Interviewer: The target is a RyR domain-containing protein from Lysinibacillus, with this sequence: MNIELIAKICNNVTYEYCRSQCDFSEIIWDLVPDWQKETVINLVNFTLKNERTPEEMHEYWMAQMLEGGWVYGHIKDADLKTHPCIKQYEELQEYQRTKYKLIKAVVNSLF

The starting minibinder is: PSLVDFVARSPSPGDYDAFKAFLAARVRRQRRRLRRRGSRRARARFRAQMEMQLALIGRRYGRPELDYDELVALA

Backbone model:
Amino acid sequence: MNIELIAKICNNVTYEYCRSQCDFSEIIWDLVPDWQKETVINLVNFTLKNERTPEEMHEYWMAQMLEGGWVYGHIKDADLKTHPCIKQYEELQEYQRTKYKLIKAVVNSLF
Amino acid sequence: PSLVDFVARSPSPGDYDAFKAFLAARVRRQRRRLRRRGSRRARARFRAQMEMQLALIGRRYGRPELDYDELVALA
Repeated sequence: MNIELIAKICNNVTYEYCRSQCDFSEIIWDLVPDWQKETVINLVNFTLKNERTPEEMHEYWMAQMLEGGWVYGHIKDADLKTHPCIKQYEELQEYQRTKYKLIKAVVNSLF
Repeated sequence: PSLVDFVARSPSPGDYDAFKAFLAARVRRQRRRLRRRGSRRARARFRAQMEMQLALIGRRYGRPELDYDELVALA
């Protein structure tokens, strides 16, 4: 299975899930900027290589964002590089944690 | 080494000290830059960045969170 195809499926599943939770901040894969596609691809690869918990997946995603200069902010803003999920896993809302569970299910199903 | 590398690999006894040194070096470089030409907002942003990275690594290595002032003292 192509890693980019897996990443596309993961992104678009989380896109629809977030919308069902009234979070409209996600973008469908075809419109996602390349840097953000890379972040998703890297997370998929991280998840494929070993059995990863959702907490480990969040920490890995957050490390990528922090290296890119992102900080916590209430509103996701690519110009300011702020993101509401740049916080400890336990501080996330349940729907935000569920995104990682969905990604894990997709990855494990398509491997 | 990068932050992503530290998070992705299994913790080992020497890694915590290596990570502290990595962050201290970043603090030293960025404080010199920001003091010369940095804004108050840029300095606050850098501090927030370092505090989150310290929290992430402290949790990973089972250590109490090393605070920013202690990190600056190492720099």

Designer: All structures and binding effects here are predictions from scoring modelled interfaces, not measurements.

Interviewer: What does Ser2Arg + Gln49Tyr + Gln53Arg do to the binder?

Designer: It scores far below the starting design, our reference. There, Ser2 hydrogen-bonds to target Glu67, Gln49 bonds to the backbone of target Leu66 and Trp70, and Gln53 rests on Leu66. The variant has no reliable placement. Tyrosine may fit poorly against that backbone, but any of the three could be responsible.

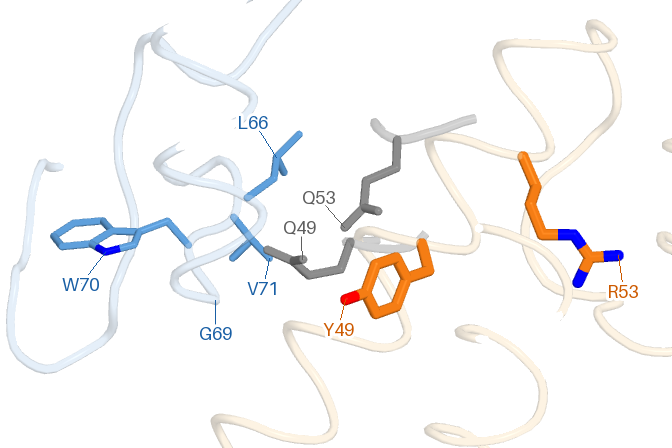
Gln49Tyr and Gln53Arg overlaid on the reference pose near target Leu66 and Trp70, with old side chains gray, new ones orange and target residues blue. In every panel, a dashed line is a polar contact in that particular model; the description keeps to bonds found in a majority of the models.

Interviewer: And Arg45Val + Gln49Tyr, both in helix 3?

Designer: That also ranks far worse, with no dependable pose. Arg45 reaches the backbone of target Gly69, Leu80 and Lys81, making hydrogen bonds that valine's side chain cannot. Still, Tyr49 is common to both steps, which makes it a suspect.

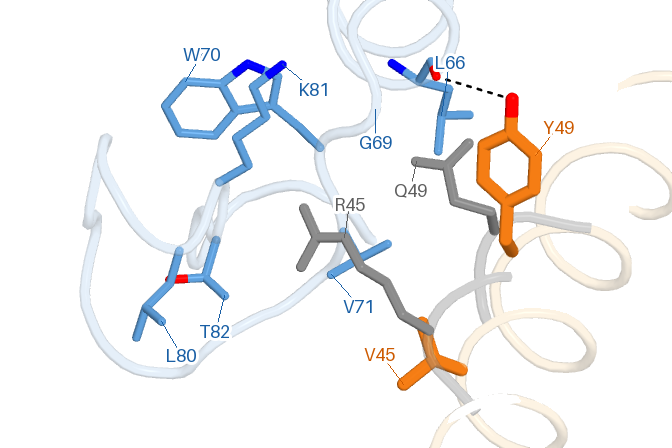
Gln49Tyr and Arg45Val beside the target's Gly69, Trp70 and Leu80.

Interviewer: What about Val7Ile + Gln53Met?

Designer: Predicted binding is essentially unchanged, so the reference stays. In helix 1, Ile7 keeps valine's contacts with target Glu59 and Ala63 and adds Tyr60. Met53 lies against target Leu66 as glutamine did. Both sites appear to accept these hydrophobic side chains, without a net benefit.

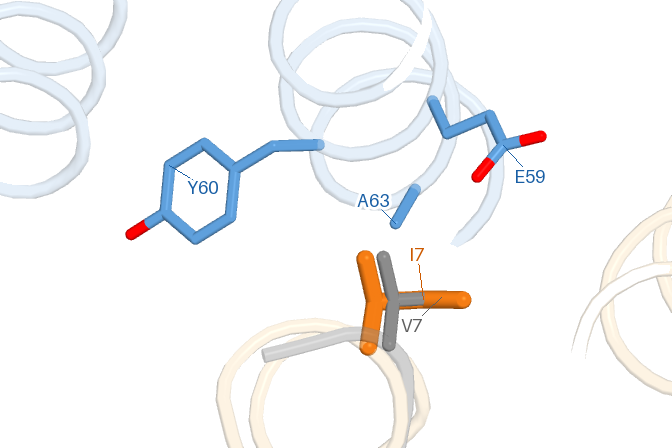
Val7Ile next to target Glu59, Tyr60 and Ala63.

Interviewer: Near the N-terminus, how does Ser2Asn + Leu3Gln + Ala8Ser fare?

Designer: It is expected to reduce affinity greatly, and no convincing complex emerges. Leu3 normally covers target Ala63, Leu66 and Glu67, while Ala8 meets target Phe46 and Tyr60. Making both polar plausibly weakens the hydrophobic face of helix 1.

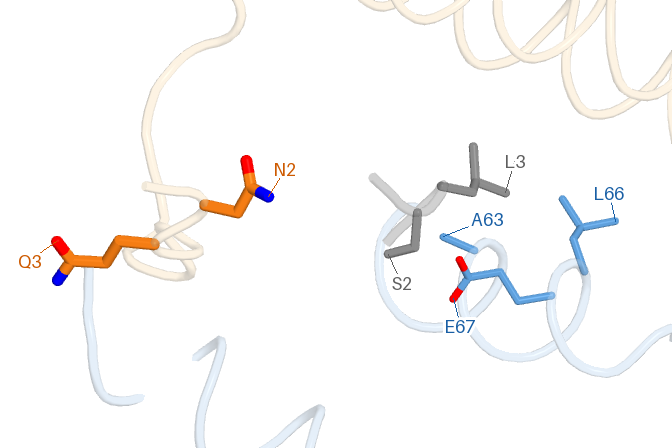
Leu3Gln and Ser2Asn superimposed on the reference pose by target Ala63, Leu66 and Glu67.

Interviewer: What happens with Leu3Ser + Gln49Met?

Designer: Predicted affinity decreases sharply, and the pose is uncertain. Serine is too small to replace leucine's packing, and methionine lacks the amide with which Gln49 bonds to the target backbone. Either loss could matter.

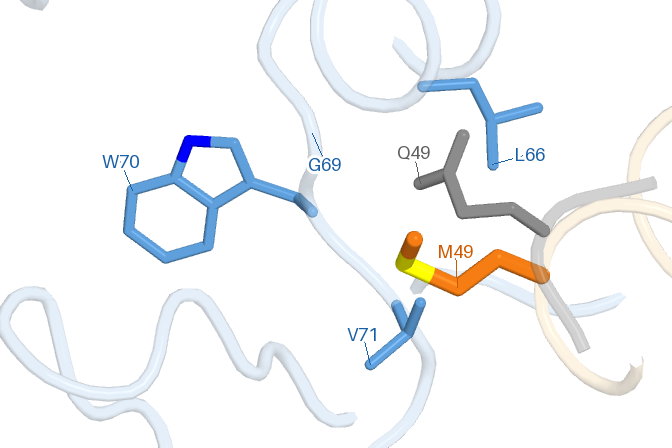
Gln49Met set on the reference pose near target Leu66, Gly69, Trp70 and Val71.

Interviewer: And Ser2Arg + Leu3Arg + Arg59His?

Designer: This scores far below the reference, without a trustworthy binding mode. Binder Arg59 forms salt bridges with target Glu55 and Glu90, which the shorter, mostly neutral histidine is unlikely to maintain. Arg3 also puts a charge where leucine covered a nonpolar patch.

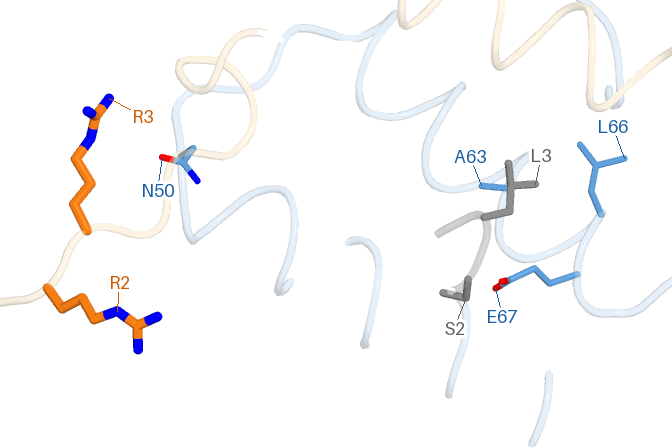
Leu3Arg and Ser2Arg overlaid on the reference pose around target Ala63, Leu66 and Glu67.

Interviewer: How does Ser2Glu + Gln49Asn compare?

Designer: Predicted binding is improved, and this becomes the reference. Asn49 keeps the hydrogen bonds to the backbone of target Leu66 and Trp70, though it packs less than glutamine. Glu2 only grazes target Glu67, losing serine's bond, while Arg26 in binder helix 2 gains a salt bridge to Glu67. Helix 1 sheds some packing. The shorter amide or the new bridge may explain the gain, but neither substitution is isolated.

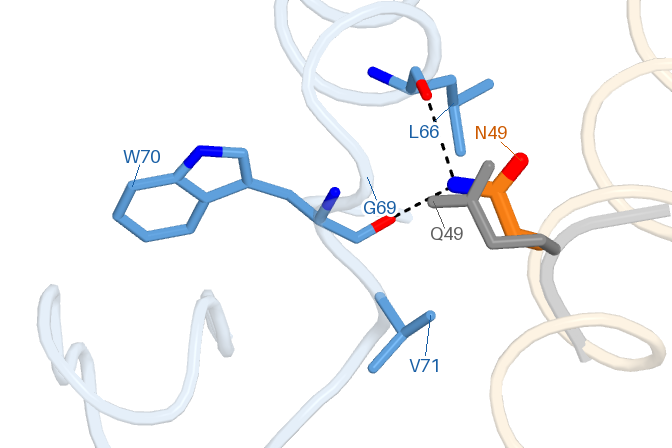
Gln49Asn alongside target Leu66, Gly69, Trp70 and Val71.

Interviewer: From there, what does Arg45Lys + Leu56Pro do?

Designer: It ranks far worse and cannot be placed with confidence. Leu56 sits against target Glu59 and Ala63. Proline there would remove that packing and probably distort helix 3, while lysine offers fewer hydrogen-bonding options than Arg45.

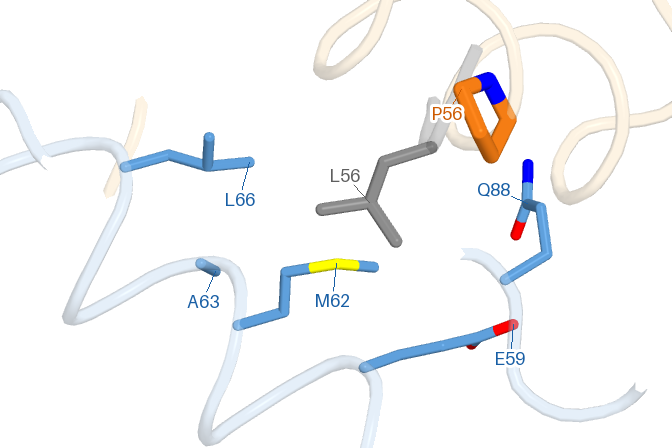
Leu56Pro placed on the reference pose near target Glu59, Met62 and Ala63.

Interviewer: What about Arg45Ile + Ala55Gln + Leu56Phe?

Designer: Predicted affinity decreases. Ile45 gives up the bonds to the backbone of target Gly69 and Leu80, and Gln55, like alanine, only brushes target Gln88. Phe56 touches target Glu59 and Met62 rather than Glu59 and Ala63. Despite some new packing elsewhere, binder Met52 leaves Met62 and Arg59 loses its bridge to target Glu55, so the ring may be displacing its neighbours.

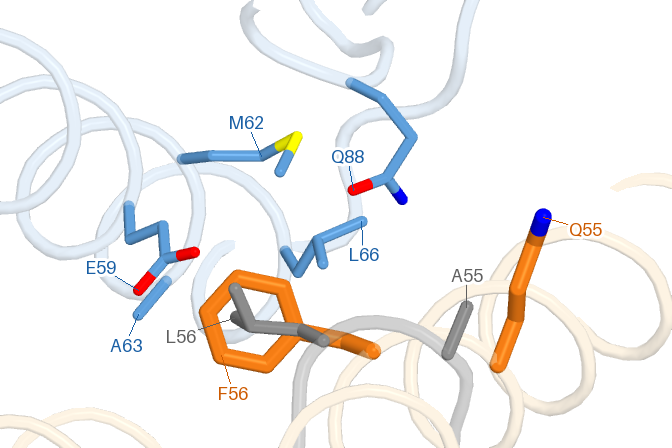
Leu56Phe and Ala55Gln with target Glu59, Met62 and Gln88.

Interviewer: And Met52Tyr + Leu56Gln + Arg59Lys?

Designer: Predicted binding is greatly reduced, with no credible pose. Met52 nestles among target Met62, Leu66 and Ile86, a hydrophobic group that may not suit tyrosine's hydroxyl. Gln56 adds polarity nearby, and Lys59 may bridge two glutamates less readily than arginine. Their shares cannot be separated.

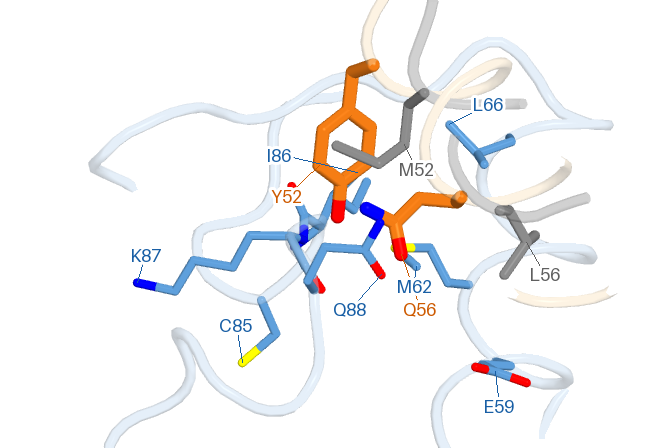
Met52Tyr and Leu56Gln superimposed on the reference pose by target Glu59, Met62, Leu66 and Ile86.

Interviewer: How does Arg45Lys + Asn49Arg rank?

Designer: Worse than the reference. Lys45 keeps the backbone bond to target Leu80 and touches Val71, but loses the bond to Gly69. Arg49 packs on target Leu66, Gly69 and Val71 and still bonds to Leu66, but no longer to Trp70. Extra packing seems not to compensate for the lost hydrogen bonds.

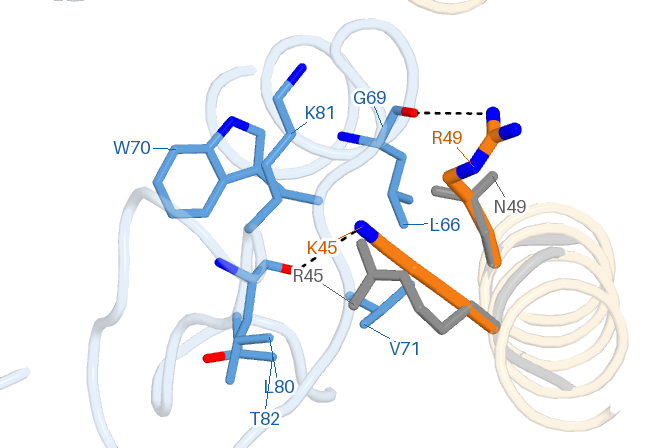
Arg45Lys and Asn49Arg near target Leu66, Gly69, Trp70 and Leu80.

Interviewer: What comes of Arg45Phe + Met52Phe + Leu56Phe?

Designer: That is expected to reduce affinity. Phe45 trades backbone bonds for packing on target Val71 and Thr82. Phe52 adds target Lys87 to methionine's contacts, and Phe56 adds Met62 and Leu66 to leucine's. Binder Arg59 and Arg60 find new polar partners, but Ala8 leaves target Phe46 and Arg59 loses target Glu55. That bridge has now disappeared in both variants carrying Phe56.

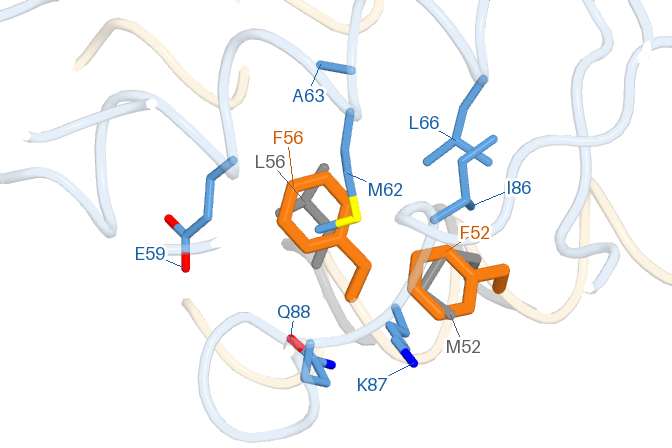
Met52Phe and Leu56Phe among target Glu59, Met62, Leu66, Ile86 and Lys87.

Interviewer: And Leu3Phe + Ala8Met + Leu56Asn?

Designer: It scores far below the reference, and its placement is unresolved. Phe3 stays hydrophobic, but Met8 demands more room where alanine meets target Phe46, and Asn56 replaces leucine's packing surface with a short polar group. Crowding or lost packing could be at work.

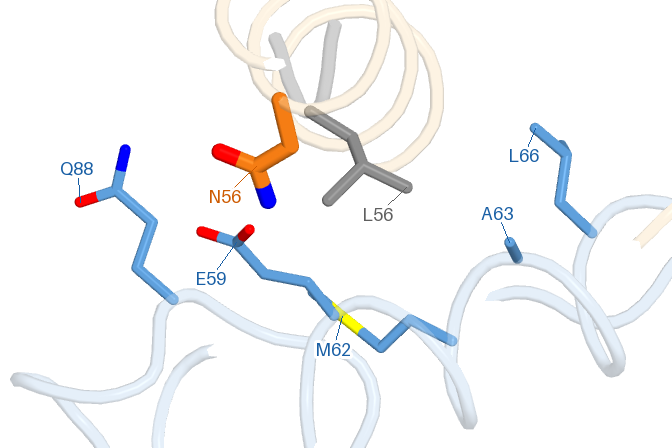
Leu56Asn beside target Glu59, Met62 and Ala63.

Interviewer: What does Glu2Asp + Gln53Lys change?

Designer: Predicted affinity decreases. Where Glu2 hardly touched target Glu67, Asp2 brings its negative charge close, so repulsion is a possible cause. Lys53 simply rests on target Leu66, as glutamine did. A little packing is gained elsewhere, apparently not enough.

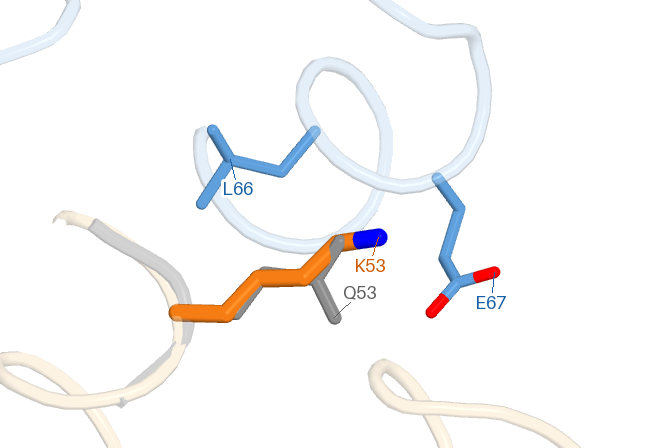
Gln53Lys by target Leu66 and Glu67.

Interviewer: What about Glu2Arg + Arg26Tyr + Arg45Trp?

Designer: It ranks far worse, with no well-defined complex. Tyr26 cannot keep the salt bridge to target Glu67, and Trp45 puts a bulky ring where arginine bonded to the target loop. Arg2 might seem a natural partner for Glu67, but no variant containing it has yielded a reliable pose.

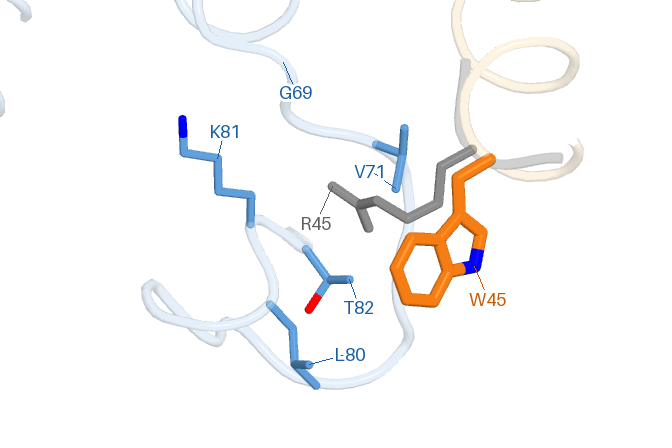
Arg45Trp overlaid on the reference pose near target Gly69, Val71 and Leu80.

Interviewer: And Arg45Ala + Gln53Met?

Designer: It scores about level with the reference, which we keep. Ala45 loses both backbone bonds and only skims target Val71. Met53 retains the contact with target Leu66, and Glu2 now packs against target Glu67. So Arg45's bonds appear dispensable, at least alongside Met53, which cautions against blaming their loss for the earlier declines.

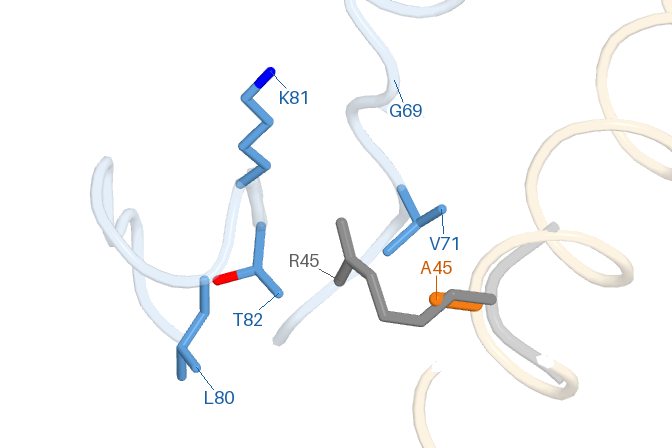
Arg45Ala with target Gly69, Val71 and Leu80.

Interviewer: How does Val7Ile + Asp67Ser do?

Designer: It is expected to enhance affinity and becomes the reference. Ile7 keeps target Glu59 and Tyr60 and reaches Phe46 in place of Ala63. Binder residue 67 lies in a loop and has no persistent target contact before or after. Ile7 gave no net gain when paired with Met53, so the contacts alone do not settle which substitution helps.

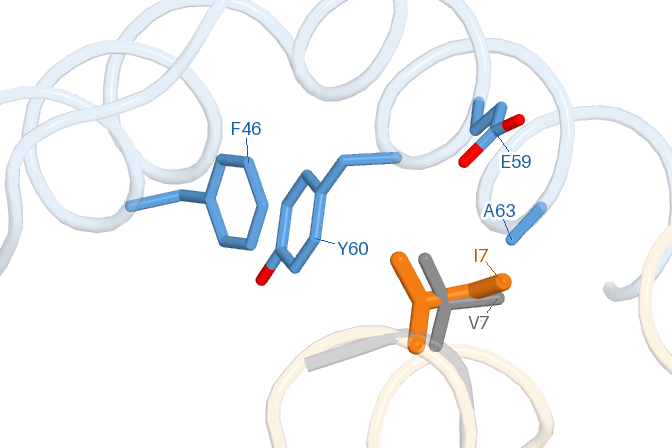
Val7Ile among target Phe46, Glu59, Tyr60 and Ala63.

Interviewer: What happens with Leu3Phe + Gln53Arg + Ile57Gly?

Designer: Predicted affinity increases, making this the reference. Phe3 preserves leucine's packing on target Ala63 and Leu66 and its backbone bond to Glu67. Arg53 still lies against Leu66 and adds a hydrogen bond to its backbone, a plausible source of the gain. Position 57 makes no lasting contact either way. Ile7 shifts from target Phe46 and Tyr60 to Ala63, and Glu2 nears the like charge of Glu67, so that proximity can be tolerated. Phe3 and Arg53 each appeared earlier in far poorer variants, showing how much accompanying substitutions can matter.

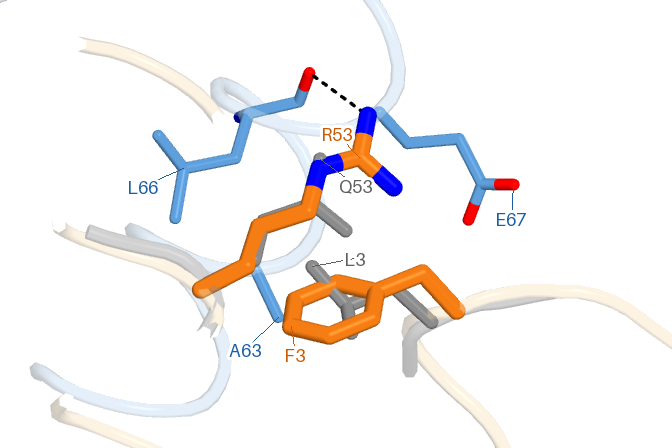
Leu3Phe and Gln53Arg around target Ala63, Leu66 and Glu67.

Interviewer: Which design is best overall?

Designer: This latest one, which ranks far better than the start and has a confidently predicted interface. It carries Ser2Glu + Leu3Phe + Val7Ile + Gln49Asn + Gln53Arg + Ile57Gly + Asp67Ser, giving: PEFVDFIARSPSPGDYDAFKAFLAARVRRQRRRLRRRGSRRARARFRANMEMRLALGGRRYGRPELSYDELVALA

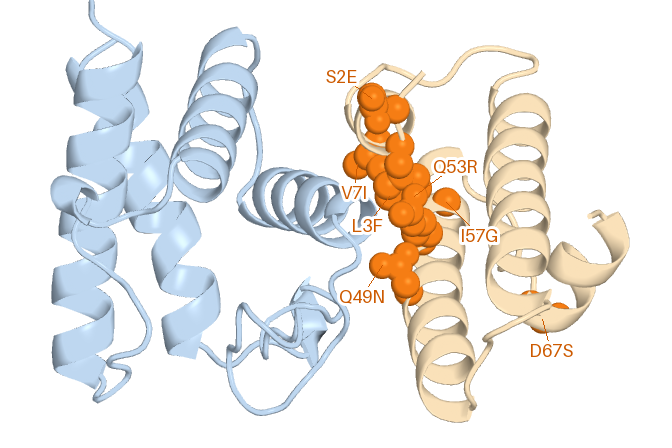
The whole final complex, with the target pale blue, the binder pale orange and side chains that differ from the start as orange spheres.

Interviewer: What does this target want from a binder?

Designer: The predictions favor hydrophobic cover for the target helix running from Glu59 to Glu67 and the neighbouring Phe46 and Ile86. Binder helix 1 supplies it with leucine or phenylalanine at 3, Val4, valine or isoleucine at 7, and a small Ala8. Helix 3 contributes Met52 and Leu56.

Around that core, they favor a short amide at binder position 49 for the backbone of target Leu66 and Trp70, and Arg53 for the backbone of Leu66. Binder Arg26 pairs with target Glu67, and Arg59 with target Glu55 and Glu90. Arg45 bonds to the target loop, though alanine can be tolerated there.

They argue against polar residues at binder position 3, tyrosine at 49, aromatics at 52, large hydrophobic groups at 45, and replacing Leu56 with proline, an amide or phenylalanine. These are inferences from combined substitutions, and extra packing did not reliably improve predicted binding when hydrogen bonds or salt bridges were lost along the way.